# Designing a minibinder for an NlpC/P60 protein

The target is an NlpC/P60 domain-containing protein from Erythrobacteraceae.

Target sequence: MAADNAEVSRGDALAQAAAGLIGTPFRLYGRDVETGLDCIGLLHESLRRIGISAPAPSGYRLRNSAPSRWFAAAGQYGLEQATGCDRRGDVLLVQPGPGQQHIQIIEASSEIIHAHAGIRRVVRGRRDPTLTTVARWRFPS

Starting binder: SKAKEAELLKNPQIRWLWDMLNAVLDVVRDLKAKLKRKGKSAKLQREVADLEQDVEDLKALMVEAGPGLMEQYGKMLAKIEEIYDRADSAAN

Modelled complex:
């Protein structure tokens, strides 16, 4: 097998890109690393950093989106719906409560990267298995 | 009231919503200041001031009523975000 510099999976690359954004300010509706990112902004910027630049709608709001619209957007990024255990680079849509949706990127089996409104920045956090998982997406390979 | 708030925030769903309401307040306050600086219409400025009050009222309702109205809180936040989006669009 080639050295560590060869064939990083797209899931690993996505998780690495998200981890590189730890410390970025949180800003609701934020799409700019200098002024802040929300959970959509985190995912979009992480994808951009690994070479995937499908358009996201200006003013796209996670709370006002039906999950079906996010399924279509995920396909434009090359992500496919997945089931089963967490794998590094999985993109989860979770529902912390009624009317609330949140995107998390799996870094490890019990760790996520996400834009945290309470902490006001992108952080590494613990995976909470009690949160309802609405959808899981993964790069095929 | 502070003790009641602290007890309320032990509920994870409430904590998620509370953190989001504070994030909404941040952007609403920035929009309010922007509208004032740009001299936008008095009607639009009143709508955004009302929106700020709506967020504060929702936080107060959560402290008073607790987690028993979680579904209603989610619907109210969704409405607040819809109003913010329209006001933000009108400000630009």
């Amino acid at each position: 097998m080639a050295a560590d510099n060869a064939e990083v999976s797209r899931g690993d690359a996505l998780a690495q890109a998200a981890a590189g954004l730890i410390g970025t300010p949180f800003r609701l509706y934020g799409r700019d690393v200098e002024t802040g990112l929300d959970c959509i902004g985190l995912l979009h910027e992480s994808l951009r950093r690994i070479g995937i630049s499908a358009p996201a709608p200006s003013g796209y709001r996670l709370r006002n989106s039906a999950p079906s619209r996010w399924f279509a957007a995920a396909g434009q990024y090359g992500l496919e719906q997945a089931t089963g255990c967490d794998r590094r680079g999985d993109v989860l849509l979770v529902q912390p409560g009624p009317g609330q949706q949140h995107i998390q990127i799996i870094e490890a089996s019990s760790e996520i990267i996400h834009a945290h409104a309470g902490i006001r920045r992108v952080v590494r956090g613990r995976r909470d298995p009690t949160l309802t998982t609405v959808a899981r997406w993964r790069f095929p390979s | 009231s502070k003790a009641k708030e602290a007890e309320l925030l032990k509920n994870p769903q409430i904590r998620w919503l509370w953190d989001m309401l504070n994030a909404v307040l941040d952007v609403v306050r920035d929009l309010k200041a922007k509208l004032k600086r740009k001299g936008k219409s008095a009607k639009l400025q009143r709508e955004v001031a009302d929106l700020e009050q709506d967020v504060e009222d929702l936080k107060a309702l959560m402290v008073e009523a607790g987690p028993g109205l979680m579904e209603q809180y989610g619907k109210m936040l969704a409405k607040i975000e819809e109003i913010y989006d329209r006001a933000d669009s009108a400000a630009n």

All structures and binding outcomes here are predicted by computation; none has been measured.

## The central stretch of helix 2

Round 1. What does Met20Val/Asp26Trp do on the binder's helix 2?

Result: It is predicted to be strongly deleterious. Met20 rested against the target's Leu28, whereas the shorter valine only grazes the surface. Tryptophan lacks the charge to keep Asp26's salt bridge with the target's Arg120. Either loss could matter.

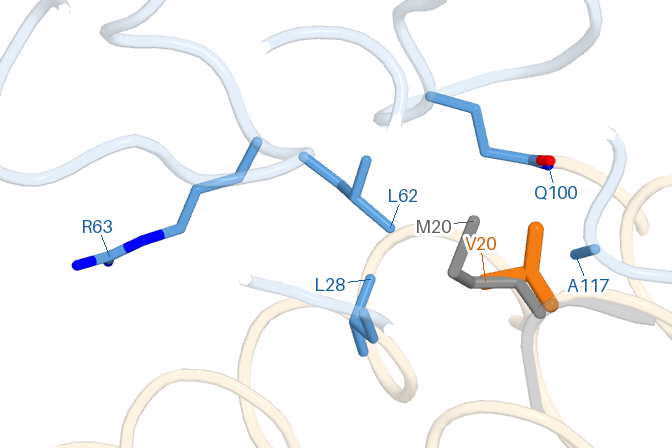
Met20Val near the target's Leu28, Leu62 and Gln100, with the old side chain gray, the new one orange and target residues blue. In every panel, a dashed line is a polar contact in that particular model; only those that persist from model to model count as bonds in the text.

Round 2. How does Ala23Ile/Leu77Phe, on helices 2 and 4, fare?

Result: The binder is predicted to bind far worse, with no reliable placement on the target. Ala23 lay lightly against the target's Phe26, Leu28 and Ala117, while Leu77 had no consistent partner. Added bulk may crowd the interface.

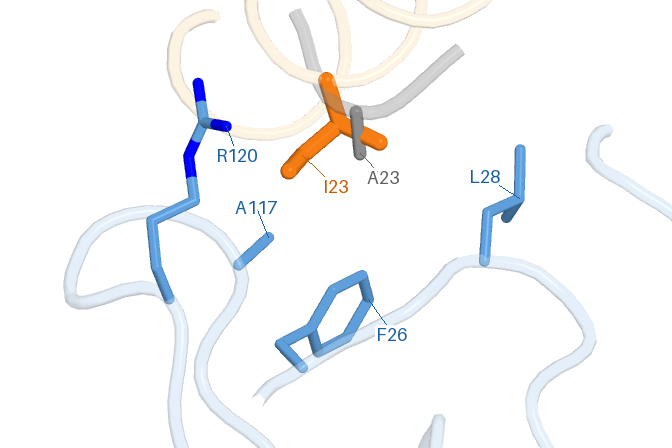
Ala23Ile beside the target's Phe26, Leu28 and Ala117.

Round 3. What follows from Val24Leu/Ala78Ser?

Result: The pair is predicted to be beneficial and enters the working design. Leu24 keeps valine's contact with the target's Leu28, and Ser78 settles against its Arg63, which alanine only brushed. Binder Met20 and Leu77 gain contact with target Leu62, and Ala23 with target Phe26. This packing may outweigh losses elsewhere, including binder Leu17's backbone hydrogen bond to target Gln100.

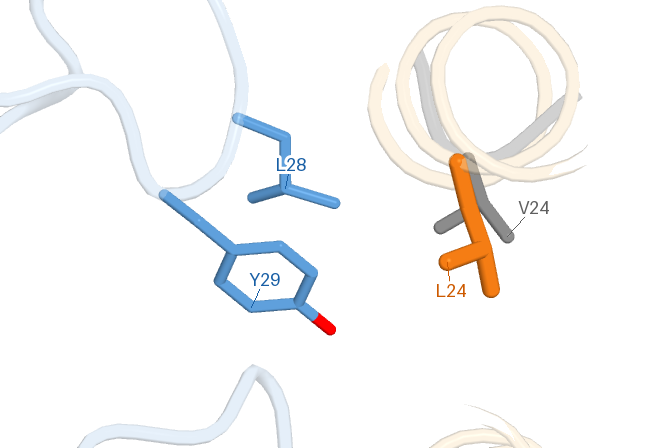
Val24Leu beside the target's Leu28 and Tyr29.

## The acidic side chains

Round 4. Does Asp19Asn/Asp26Glu change anything?

Result: It is predicted to be neutral, so the working design stands. Asn19 lies against the target's Ala117 and Gly118 as aspartate did, suggesting that charge is dispensable there. Glu26, still acidic, preserves the salt bridge to target Arg120.

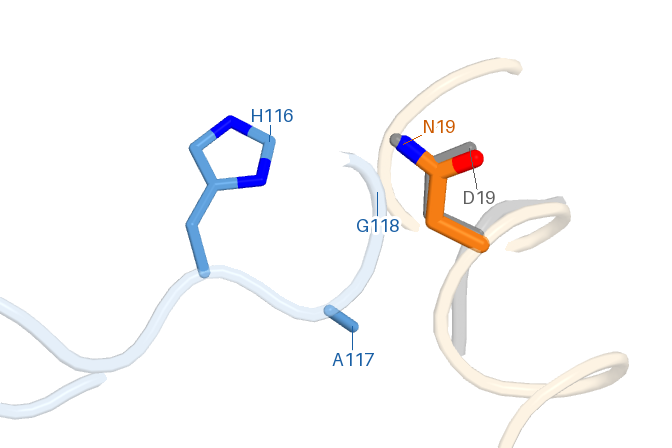
Asp19Asn near the target's Ala117 and Gly118.

Round 5. What about Glu81Asn/Glu82Ala on helix 4?

Result: This variant is far inferior by the score. Glu81 in the working design hydrogen-bonds to the target's Tyr29 and the backbone of its Leu62 and Arg63; the shorter asparagine makes none of these bonds. Glu82 only skimmed target Arg61, so position 81 is the likelier cause.

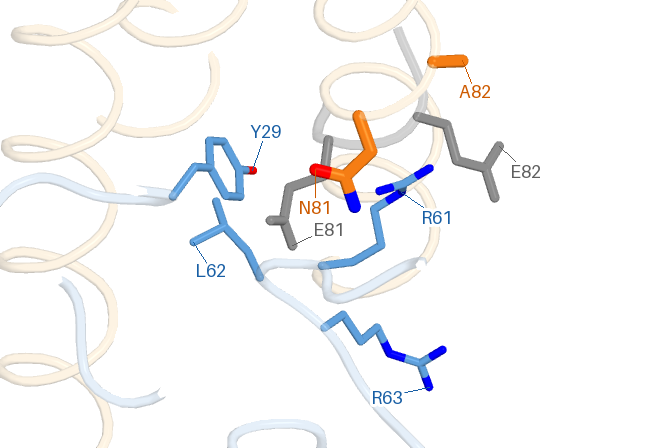
Glu81Asn/Glu82Ala beside the target's Tyr29, Arg61, Leu62 and Arg63.

Round 6. How does the binder take Asp30Thr/Glu71Asn?

Result: The change is predicted to be harmless, but is not kept. Threonine's hydroxyl hydrogen-bonds to the target's Arg27, apparently an adequate replacement for aspartate's salt bridge. Position 71 only brushes target Pro98, before and after.

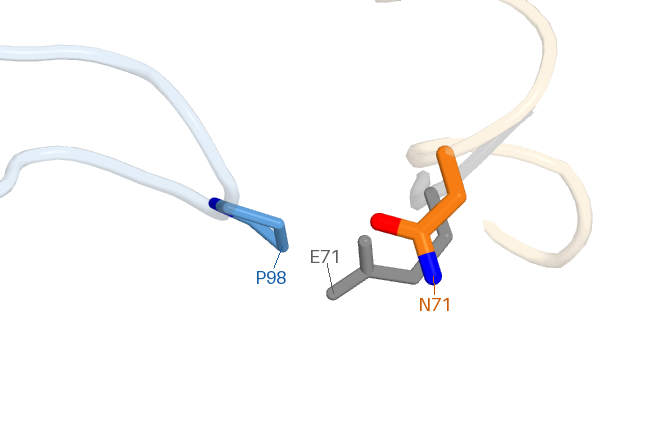
Glu71Asn near the target's Pro98.

## Position 16 and the surrounding helices

Round 7. What happens with Trp16Arg/Leu77Tyr?

Result: It is predicted to be very harmful. Trp16 covered the target's Pro96, Gln100 and His102; arginine, with no ring, loses His102. Tyr77 keeps leucine's contact with target Leu62 and adds a hydrogen bond to Gln100, but binder Val27 comes away from target Leu28 and Tyr29. New bonds need not make a better fit.

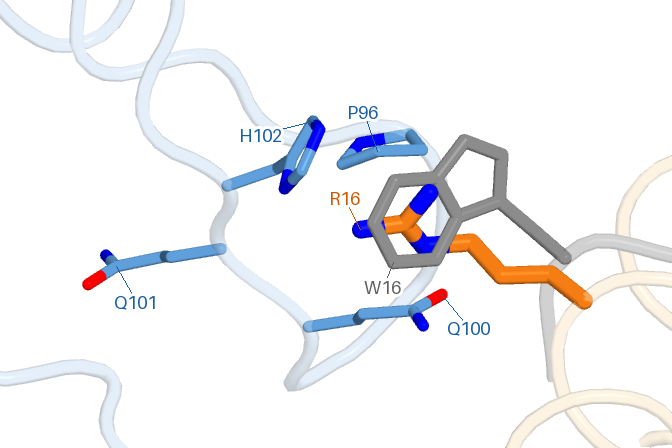
Trp16Arg near the target's Pro96, Gln100 and His102.

Round 8. How does Trp16Phe/Glu81Gln compare?

Result: It scores about level with the working design and is set aside. Phenylalanine's smaller ring reaches the same target residues as tryptophan. Gln81 loses glutamate's bonds to the target backbone but keeps the one to its Tyr29, hinting that length matters more than charge here.

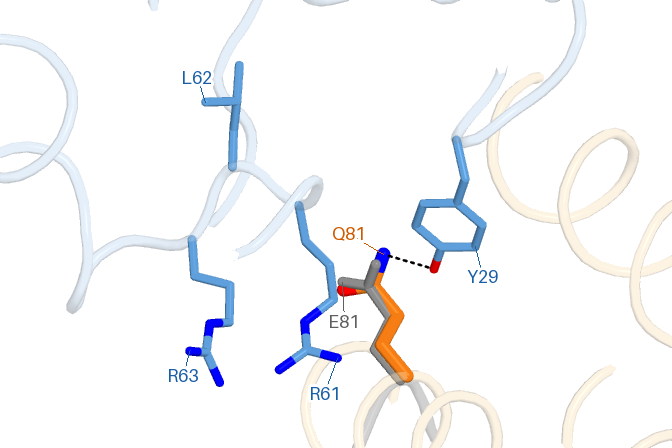
Glu81Gln beside the target's Tyr29, Arg61, Leu62 and Arg63.

Round 9. What is the effect of Ile14Val/Gln45Arg, on helices 2 and 3?

Result: The pair is predicted to be neutral and is not retained. Neither position consistently meets the target, with either the old or the new side chain.

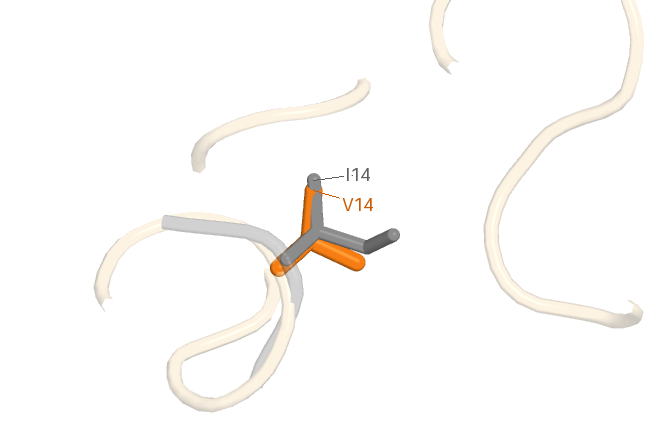
Ile14Val, with no target residue near enough to draw.

Round 10. Where does Trp16Phe/Gly74Ala lead?

Result: This variant is predicted to bind better and becomes the working design. Phe16 again matches tryptophan's contacts. Ala74 lightly touches the target's Pro98, Gly99 and Gln100, where glycine had no regular contact, and alanine generally stabilizes helices better. That makes it a plausible contributor, though it is never tested alone.

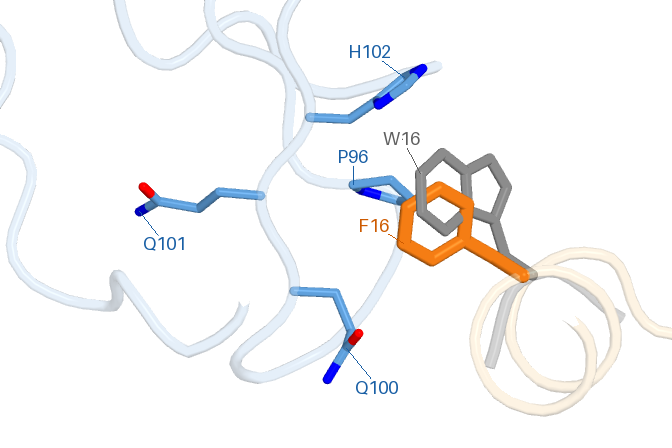
Trp16Phe against the target's Pro96, Gln100 and His102.

## Along helix 4 and across to helix 2

Round 11. What does Leu77Lys/Glu81Asp do?

Result: The prediction is strongly deleterious. Aspartate keeps glutamate's charge but loses its hydrogen bonds to the target's Tyr29 and backbone, again suggesting a need for reach. Leu77, by now only grazing target Gln100, gives way to a lysine that brushes target Arg63, a potentially unfavorable meeting of positive charges.

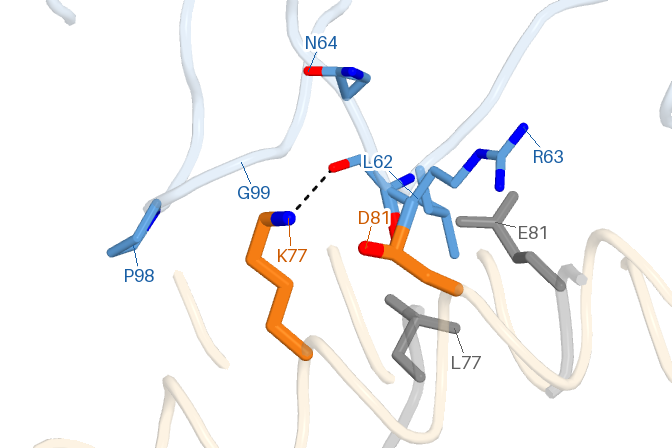
Leu77Lys/Glu81Asp near the target's Leu62, Arg63 and Asn64, with the old binder overlaid on the new pose.

Round 12. How does Val27Asn/Asp57Asn turn out?

Result: It is predicted to be harmless, and the working design stays. Val27 nestled against the target's Arg27, Leu28 and Tyr29. The similarly sized asparagine instead hydrogen-bonds to that arginine and the Leu28 backbone, seemingly an even trade. Position 57, on helix 3, has no lasting target contact.

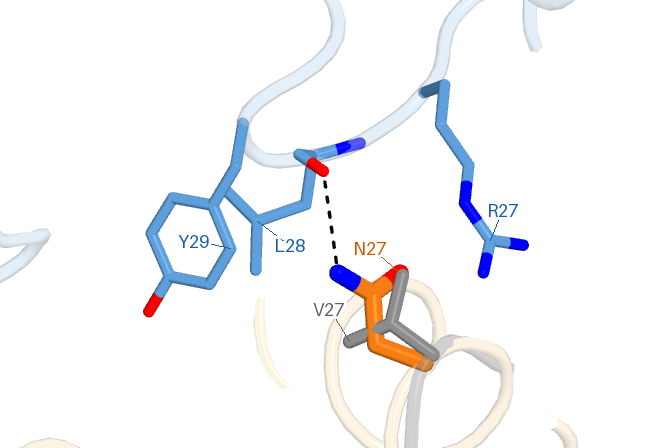
Val27Asn beside the target's Arg27, Leu28 and Tyr29.

Round 13. And Leu17Val/Tyr84Arg?

Result: Binding is predicted to be much worse, though the contacts do not clearly say why. Val17 rests on the target's Gln100, which leucine only skimmed, and Arg84 still meets target Tyr29. Arginine may be a poorer partner for that ring than tyrosine was.

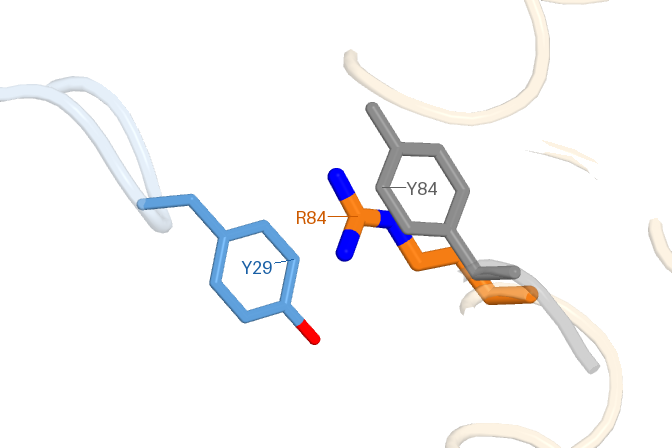
Tyr84Arg beside the target's Tyr29.

Round 14. What comes of Glu71Gln/Tyr84Phe?

Result: This pair is predicted to be neutral and is left behind. Phe84 keeps an aromatic ring against the target's Tyr29, so the hydroxyl looks unnecessary. Gln71 touches target Pro98 more lightly than glutamate did, at no evident cost.

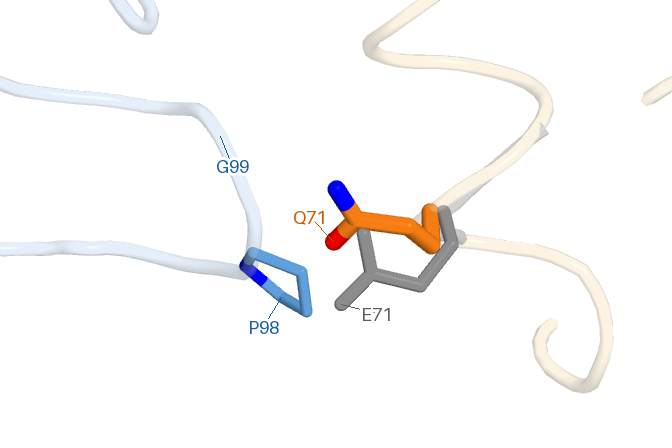
Glu71Gln near the target's Pro98 and Gly99.

Round 15. How does Leu77Asn/Glu82Arg perform?

Result: It is markedly inferior by the score. Asn77 presses against the target's Arg63 and Gly99, unlike leucine, while binder Glu81 loses its hydrogen bond to target Tyr29. Helix 4 may sit differently. Position 82 has no stable contact either way, although its charge reversal could contribute.

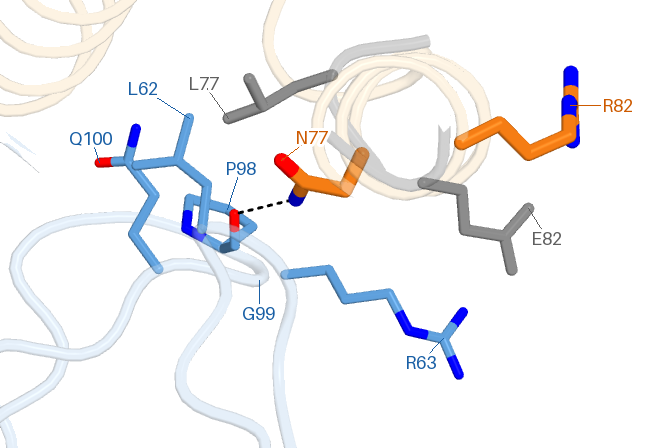
Leu77Asn/Glu82Arg near the target's Arg63, Gly99 and Gln100, with the old binder overlaid on the new pose.

Round 16. What does Val27Tyr/Ser78Gln bring?

Result: These substitutions are predicted to be very harmful. Tyr27 touches the target's Arg27 but gives up valine's contacts with its Leu28 and Tyr29. Gln78 stays against target Arg63 without the backbone hydrogen bond that Ser78 makes. Both side chains may be too large.

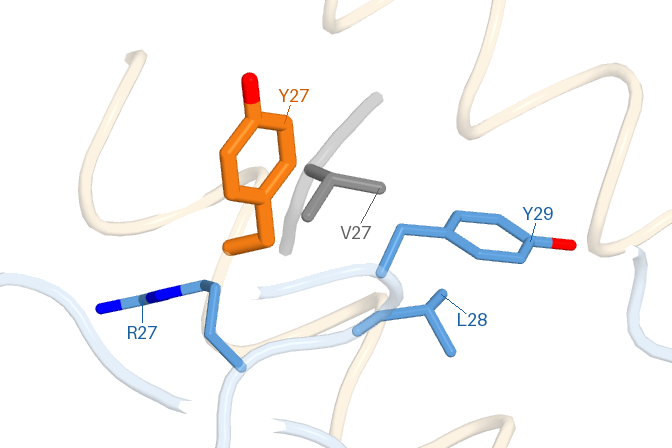
Val27Tyr beside the target's Arg27, Leu28 and Tyr29.

Round 17. What is the outcome of Asp26Glu/Leu77Gln?

Result: The variant is predicted to bind far worse. Glu26 keeps the salt bridge to target Arg120, as in the neutral round 4, so suspicion falls on Gln77. It gains a hydrogen bond to the target's Arg63 backbone, while binder Val27 and Glu81 lose their contact and hydrogen bond, respectively, with target Tyr29.

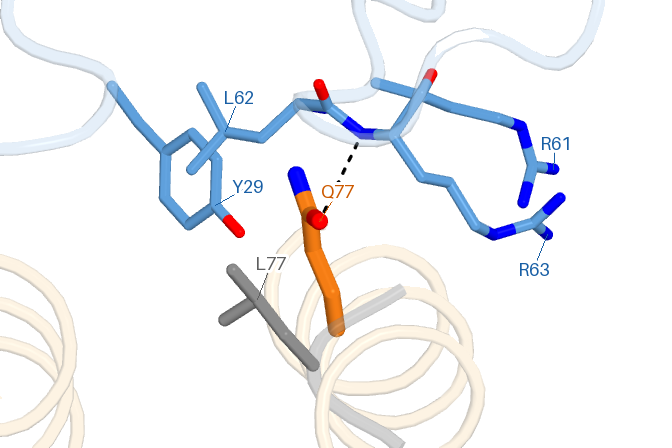
Leu77Gln near the target's Tyr29, Leu62 and Arg63, with the old binder overlaid on the new pose.

Round 18. How does Phe16Leu/Ala23Met fare?

Result: It is predicted to be severely deleterious, leaving no dependable bound arrangement. Leucine removes the ring that covered the target's Pro96, Gln100 and His102, and methionine adds bulk where Ala23 met target Phe26. Either could be responsible.

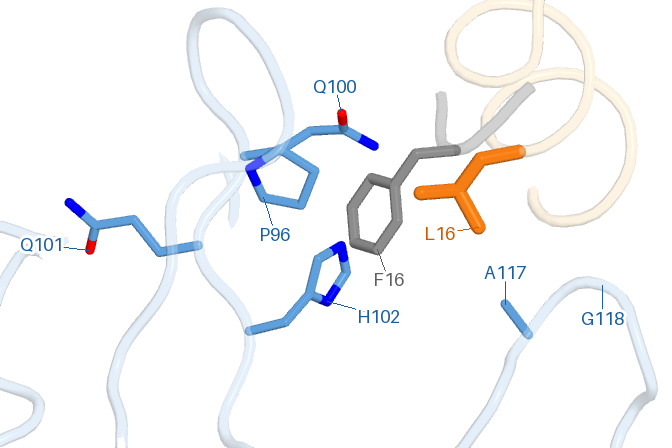
Phe16Leu near the target's Pro96, Gln100 and His102.

## The whole interface

The best design comes from round 10 and carries Trp16Phe/Val24Leu/Gly74Ala/Ala78Ser. It is predicted to bind better than the start, with a confidently modelled interface.

Final binder: SKAKEAELLKNPQIRFLWDMLNALLDVVRDLKAKLKRKGKSAKLQREVADLEQDVEDLKALMVEAGPGLMEQYAKMLSKIEEIYDRADSAAN

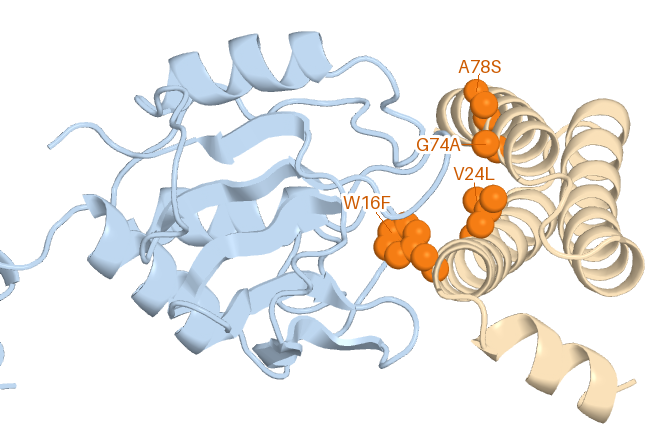
The final complex, with the target pale blue, the binder pale orange and side chains that differ from the start as orange spheres.

Because substitutions came in pairs, preferences at single positions are inferences. On binder helix 2, the predictions favor an aromatic ring at 16 against the target's Pro96 and His102, Met20 and Leu24 against its Leu62 and Leu28, and a small Ala23 beside its Phe26. They also favor an acid at 26 for target Arg120, and a compact residue at 27 and a hydrogen-bonding one at 30 near target Arg27.

On helix 4, they favor Ala74, a small Ser78 by target Arg63, and a glutamate or glutamine at 81 and an aromatic ring at 84 for target Tyr29. Asp85, never varied, pairs with target Arg61.

The predictions argue against bulk at binder positions 23, 27 and 78, shortening 81, and removing the rings at 16 and 84. They also favor keeping Leu77: despite its light contact, every variant replacing it fares far worse.